User: How does this starting minibinder sit on its target, a clan AA aspartic protease from Planctomycetota?

Target: MNGNVDDSNRALLEVGVRAKFRDDSASVIAWVDTAFDGHFVFSSKLIRDLELETLVETEAVLADGTKVTLETFVAYLDWFGELIPVQVVANEGKFPLLGTALLEKCKLTVDYVSKTVVVDSVG

Starting binder: SVRRAKRQMAQLFKRFQRELGVASEELTEAVEEAEEEIDDLDEFAEFVAKLLLKVLIMKLERFPSKRAARRARRAHRRTMRRLFRVLRAAN

Predicted starting complex, target first:
């Protein structure tokens, strides 16, 4: 899988995401975030546009120790020739993030000189 | 047949719950009820896929070691591959 590094030095991948098995995939540009240990973070607008179903509510702890309940959604990702269910966390106005839960058994290479991103499935 | 495929998917779900050690009678009953109520094979597969992901999230929310979390995610991916094999073979 190939992506690019943009002018703001974000490692970007284009991925196919759908709400239902029979739907066509929509193209989503996601920022690879190696500090995020989940699947995806999408804006509330993108979640509505994709018509994603609610999955579960999850609890998060903010930097000041405050606990909040976050709503999560299910999507289906085209990933290395497979369709996999993924958890999407809603965050208002957030650029789509792709987390390390999707990079299990992958090699991520980000080259800031050539501005390339490569993700290889290694097992 | 559609009936046989749905039974196989329900068995995949039950095995996955046991493998992760987060078995729930409520979720098992939900799958069994859906097996009777959902005629469309793709719809039933989607229901099972959503619940498989829910079980994975339940395991991960228990704050397992990084190694245990990776094993759970791999088991989830294997189970999803088996689910899709059953779905494709019946379609």
């Amino acid at each position: 899988m190939n992506g690019n590094v943009d002018d703001s030095n974000r490692a970007l991948l284009e991925v196919g995401v759908r709400a239902k098995f029979r739907d066509d995939s929509a193209s989503v540009i996601a920022w690879v975030d190696t500090a995020f240990d989940g699947h995806f973070v999408f804006s509330s607008k993108l979640i509505r546009d994709l018509e994603l179903e609610t999955l579960v509510e999850t609890e998060a702890v903010l930097a000041d120790g405050t606990k909040v309940t976050l709503e999560t959604f299910v999507a289906y990702l085209d990933w290395f020739g497979e369709l996999i269910p993924v958890q999407v966390v809603a965050n208002e106005g957030k650029f789509p993030l792709l987390g390390t839960a999707l990079l299990e058994k992958c090699k991520l290479t980000v080259d800031y000189v050539s501005k390339t991103v490569v993700v290889d499935s290694v097992g | 047949s559609v009936r046989r495929a749905k039974r196989q998917m329900a068995q995949l779900f039950k095995r996955f719950q046991r493998e992760l050690g987060v078995a729930s009678e409520e979720l098992t009953e939900a799958v069994e009820e859906a097996e009777e109520e959902i005629d469309d094979l793709d719809e039933f597969a989607e229901f099972v896929a959503k619940l498989l992901l829910k079980v994975l999230i339940m395991k991960l929310e228990r704050f397992p070691s990084k190694r245990a979390a990776r094993r759970a995610r791999r088991a989830h991916r294997r189970t999803m591959r088996r689910l899709f094999r059953v779905l494709r073979a019946a379609n």

Model: All structures and binding outcomes here are computed, not measured. The binder uses its third and fourth helices. Its D40, in the loop before helix 3, and D42 form salt bridges with target R22, while its A45, E46, A49, F84 and L87 surround target F21. Binder K50, L53, I57, H76 and M80 lie along the target strands carrying L55 and P85. Arginines on helix 4 pair with target E82 and E104.

User: With that design as the incumbent, would the K50W, H76W mutant be predicted to bind less well?

Model: Yes, much weaker binding is predicted. Binder K50 pairs with target E53, hydrogen-bonds to the T54 backbone and lies against L55 and V74, while binder H76 rests on target P85. The mutant cannot be placed reliably. The tryptophans may be too bulky, but their effects cannot be separated.

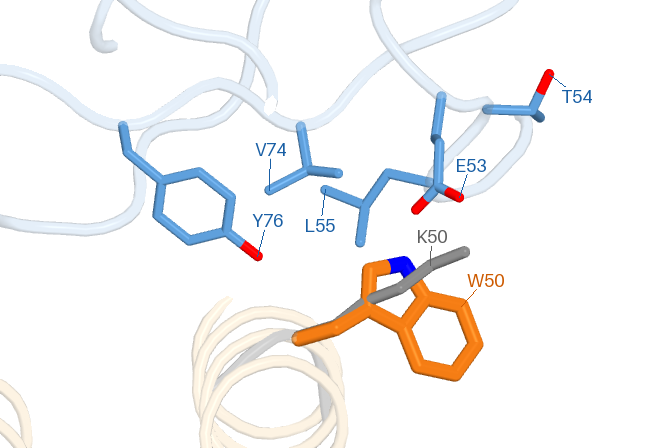
K50W, overlaid on the earlier pose near target E53, T54, L55 and V74, with the old side chain gray, the new one orange and target residues blue. Each close-up shows one of several predicted models, with close polar atoms joined by dashes; only those that persist from model to model count as bonds in the text.

User: In what direction, if any, would E46A with K54R move predicted binding?

Model: Sharply downward, by prediction. On helix 3, E46 lies against target K20 and F21 and hydrogen-bonds to the F21 backbone, while binder K54 touches target V56. No dependable pose emerges afterward. Alanine cannot make that side-chain hydrogen bond, though K54R may also contribute.

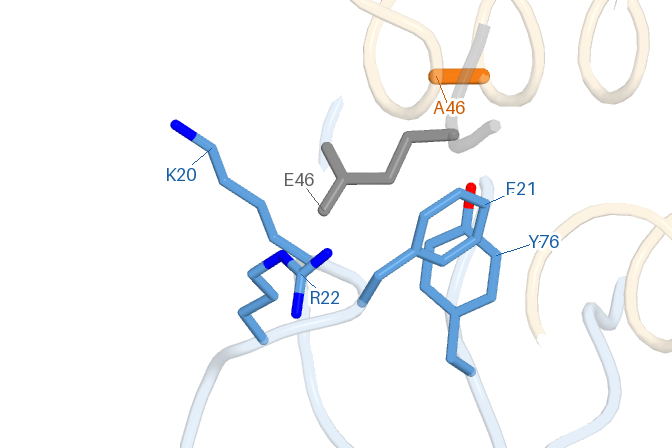
E46A beside target K20, F21, R22 and Y76.

User: Assuming K50I were built, would it beat the incumbent?

Model: Probably not; it is predicted to fall short. Isoleucine only grazes target E53, L55, V74 and Y76. The lysine's salt bridge and hydrogen bond vanish, as does binder E61's bond to target T58. This lone replacement suggests the site favors a long chain with a positive tip.

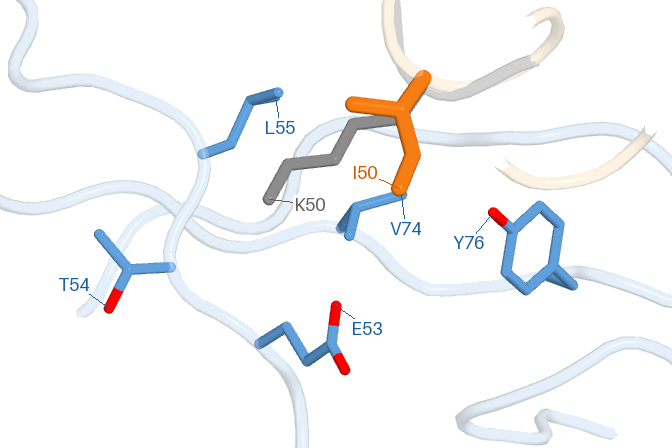
K50I beside target E53, T54, L55, V74 and Y76.

User: Would E46V with R77W be expected to bind less well?

Model: Yes, far weaker binding is expected. Valine lacks the carboxylate that bonds to target F21's backbone. Binder R77, on helix 4, touches target I84 and pairs with E82 through a charge tryptophan lacks. Either loss could matter, but the mutant's placement is too uncertain to tell.

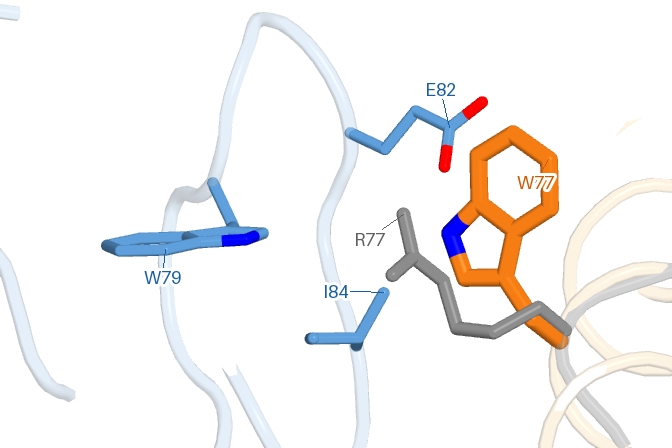
R77W, overlaid on the earlier pose near target W79, E82 and I84.

User: Which way, if any, would D42T with K66N move modelled binding?

Model: Strongly upward in the predictions, making this the incumbent. Binder T42 trades the salt bridge with target R22 for a hydrogen bond and adds contact with F21, although binder E61 loses its bond to target T58. Threonine's hydroxyl and methyl plausibly suit an arginine next to an aromatic ring. Position 66, on helix 4, has no lasting target contact either way, but could act indirectly.

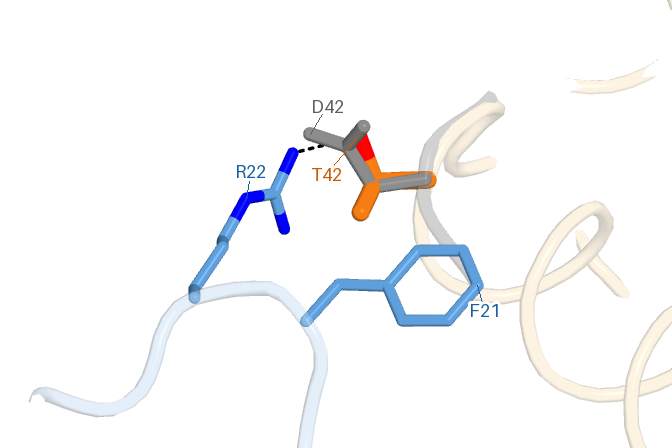
D42T beside target F21 and R22.

User: If built, would the K50D, R74Y mutant beat this incumbent?

Model: Probably not; it is expected to fall far short. Binder D50 hydrogen-bonds to target Y76 but gives up the lysine's contacts and puts negative charge near target E53, which likely repels it. On helix 4, R74 only brushes target K105, and Y74 finds no steady partner.

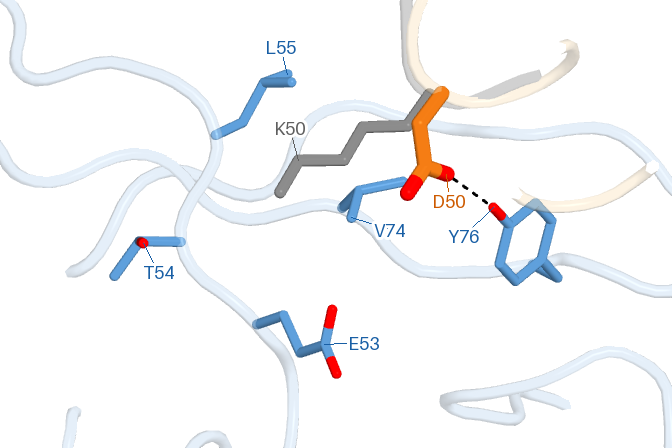
K50D beside target E53, T54, L55, V74 and Y76.

User: Is weaker binding predicted for E46Y with K50Q?

Model: Yes, a large drop is predicted. Binder Y46 meets target F21, Y76 and L83, bonding to the backbone of L83 instead of F21. Binder Q50 loses the salt bridge and merely skims the strands. The binder shifts, and its T42 leaves target R22, so the new contacts apparently cannot compensate.

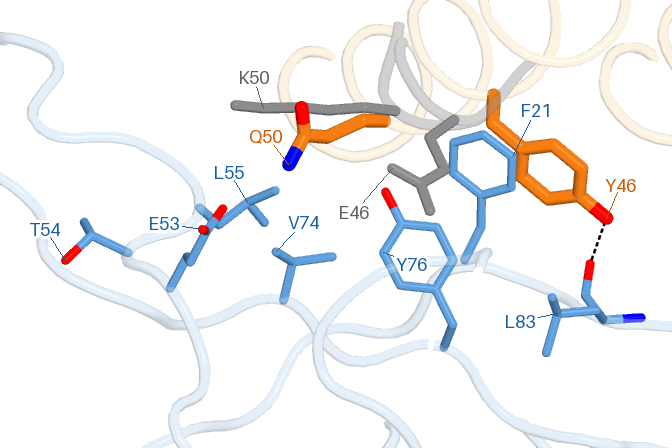
E46Y and K50Q among target F21, E53, L55, Y76 and L83.

User: In what direction, if any, would D40N with T42S move computed binding?

Model: Steeply downward, as modelled. Binder N40 loses the salt bridge to target R22. Binder S42 still touches that arginine, but without the hydrogen bond or the contact with target F21. Binder E61 regains its bond to target T58, yet the lost charge and methyl together seem to matter more.

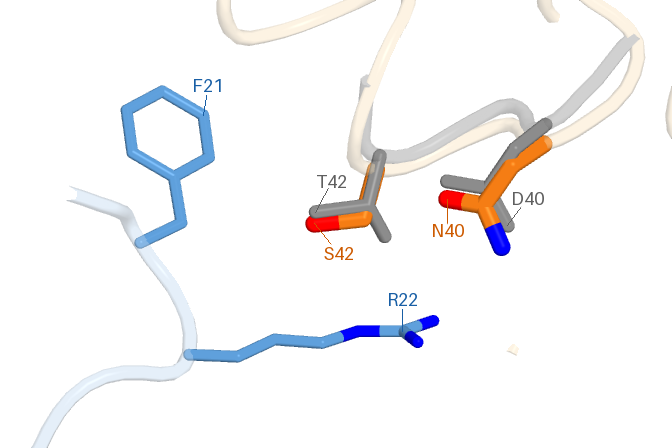
T42S and D40N beside target F21 and R22.

User: Assuming E46M with F84Y were built, would it outdo the incumbent?

Model: Probably not; predicted binding is weaker. Binder M46 touches target F21 without the backbone bond. On helix 4, Y84 leaves target F21 for E82 and I84 and hydrogen-bonds to the L83 backbone. The pose shifts and binder T42 parts from target R22, suggesting a looser hold on that loop.

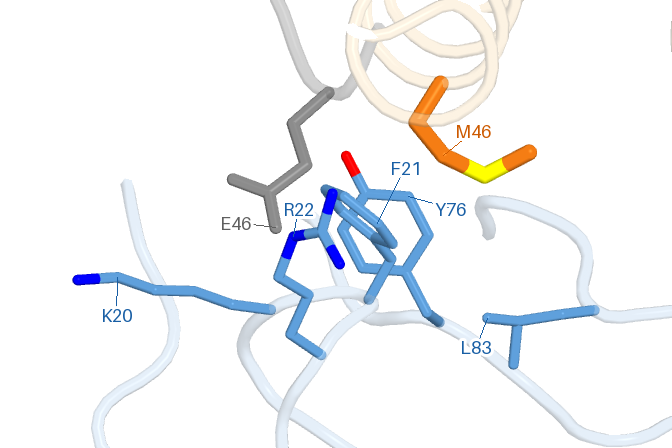
E46M beside target K20, F21, R22, Y76 and L83.

User: Would D40Q with E46M be expected to bind less well?

Model: Yes, much weaker binding is expected. Binder Q40 releases target R22, and binder M46 settles against target F21, Y76 and L83 with no hydrogen bond. In the shifted pose, binder E43 pairs with target R22 while binder T42 loses it. That substitute salt bridge appears insufficient.

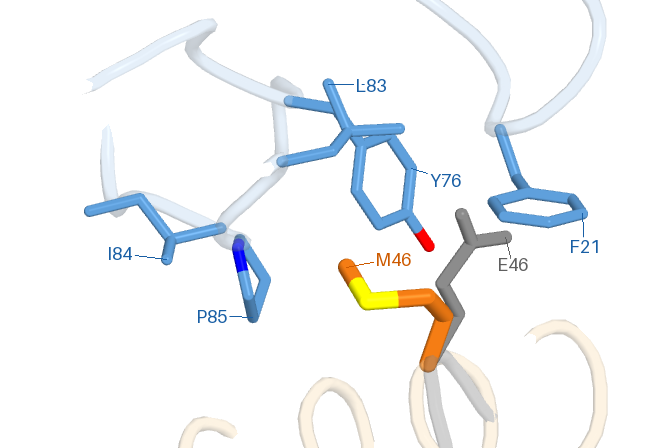
E46M near target F21, Y76, L83 and P85, with the old binder overlaid on the new pose.

User: Which way, if any, would L51A move modelled binding?

Model: Upward, by prediction, so it joins the incumbent. Neither side chain at this helix 3 position steadily touches the target, but binder E46 gains a salt bridge with target K20 and contact with Y76. The smaller residue may let the helix settle differently, though the contacts do not show how.

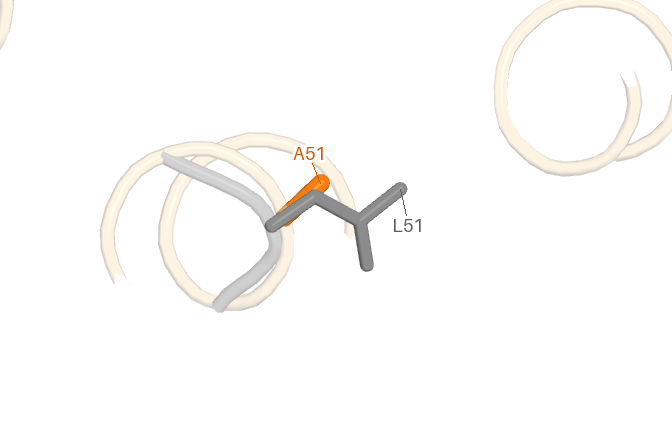
L51A, with no target residue near enough to draw.

User: If built, would H76L with N91Q beat the incumbent?

Model: Most likely, yes; predicted binding improves, and both replacements carry forward. Binder L76 rests on target P85 as histidine does, and leucine plausibly suits that nonpolar ring better. Binder E46 also gains a backbone hydrogen bond to target Y76. The binder's terminal residue 91 has no stable contact in either form, but neither replacement is tested alone.

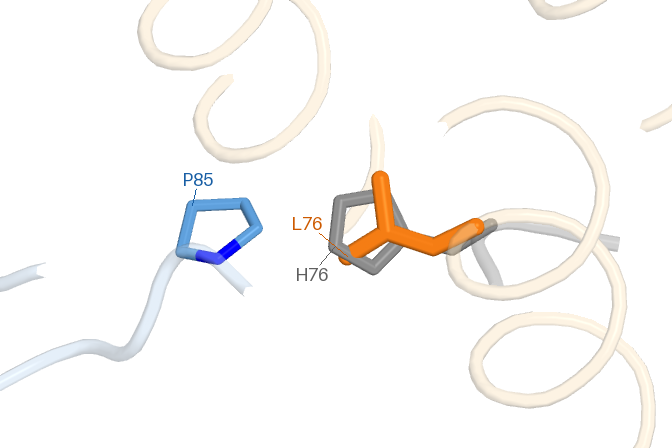
H76L beside target P85.

User: Is weaker binding predicted for D40Q with A49L?

Model: Yes, far weaker binding is predicted, with no trustworthy pose. Glutamine removes the charge that pairs with target R22. Binder A49, on helix 3, sits against target F21, where leucine may not fit. Either could be responsible.

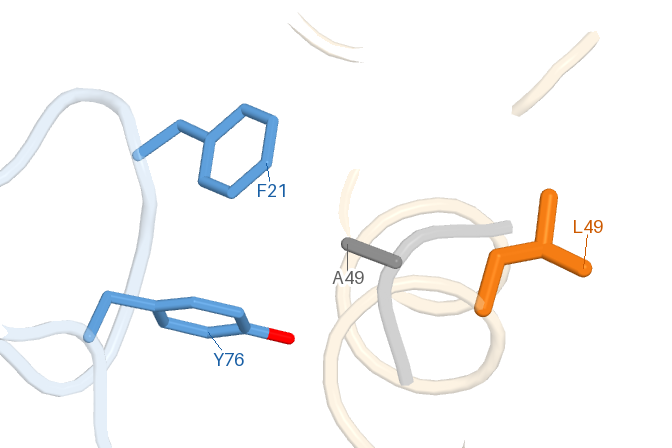
A49L, overlaid on the earlier pose near target F21 and Y76.

User: In what direction, if any, would K59F with F84M move computed binding?

Model: No direction; predicted binding stays about level, and the incumbent stands. Binder M84 keeps contact with target F21 but loses L83, while position 59 on helix 3 stays unengaged. Binder A45 gains contact with target F21, and binder R77 bonds to target A101's backbone. Methionine seems a tolerable nonpolar substitute in this pairing.

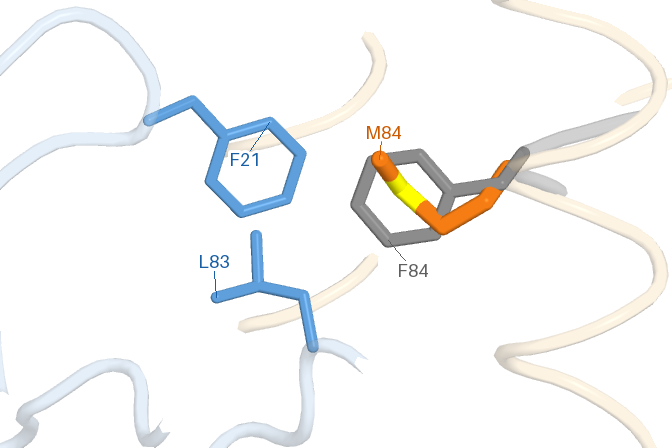
F84M beside target F21 and L83.

User: Assuming T42S with E46L were built, would it beat the incumbent?

Model: Probably not; it is predicted to fall far short and has no well-defined placement. Serine lacks the methyl that likely helps binder T42 meet target F21. Leucine cannot reproduce binder E46's salt bridge to target K20 or its bond to the F21 backbone. Both may loosen the hold on the same target loop.

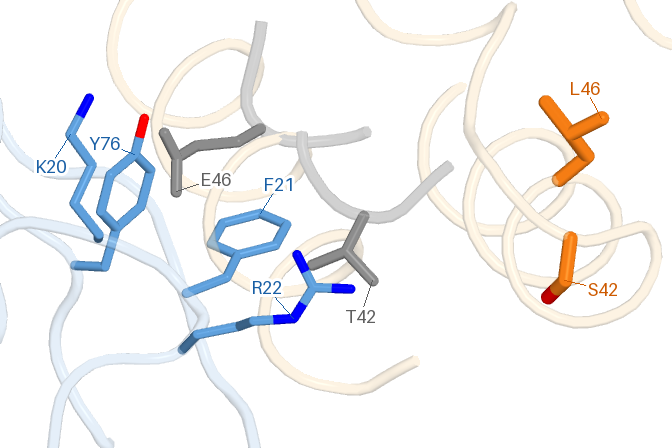
E46L and T42S, overlaid on the earlier pose near target K20, F21, R22 and Y76.

User: Would R74E with R81K be expected to bind less well?

Model: No, comparable binding is expected, so the incumbent stays. On helix 4, E74 turns a like-charge approach to target K105 into a salt bridge. Binder K81 still touches target E82 but loses the arginine's salt bridge. The gain and loss may cancel.

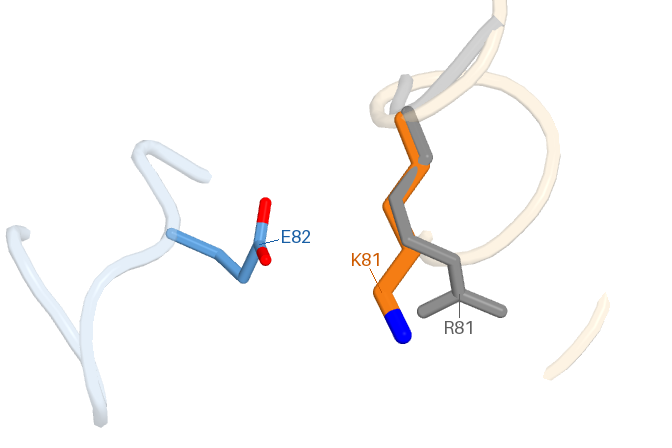
R81K beside target E82.

User: Which design ranks highest overall?

Model: The one carrying D42T, L51A, K66N, H76L and N91Q: SVRRAKRQMAQLFKRFQRELGVASEELTEAVEEAEEEIDDLTEFAEFVAKALLKVLIMKLERFPSNRAARRARRALRRTMRRLFRVLRAAQ

It is predicted to bind far better than the start, with a confidently modelled interface.

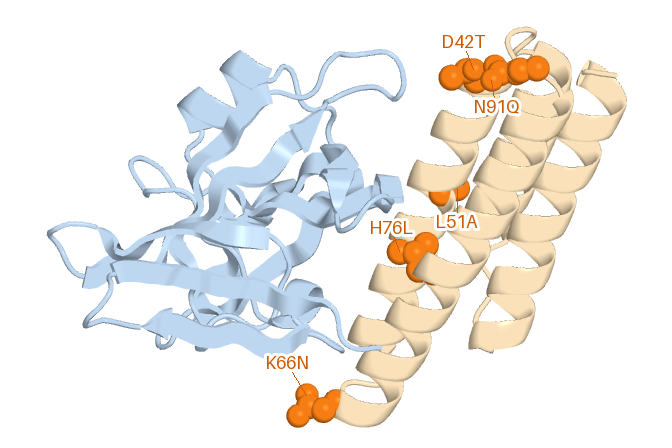
The final complex, with the target pale blue, the binder pale orange and side chains differing from the start as orange spheres.

User: What does this target want from a binder?

Model: The predictions favor a firm hold on the target loop from K20 to R22, using aspartate at binder position 40, threonine at 42, glutamate at 46 and a small residue at 49. Along the strands, they favor lysine at binder position 50 and nonpolar side chains at 76 and 84, with alanine at 51 helping indirectly. Binder L53, I57 and M80 add nonpolar contact, though they are never varied, and binder R73, R77 and R81 meet target E104 and E82.

Most replacements come in pairs, so individual preferences are tentative. Still, the predictions argue against neutralizing binder D40 or E46, trimming T42 to serine, replacing K50, or putting leucine at 49 or tryptophan at 76 or 77.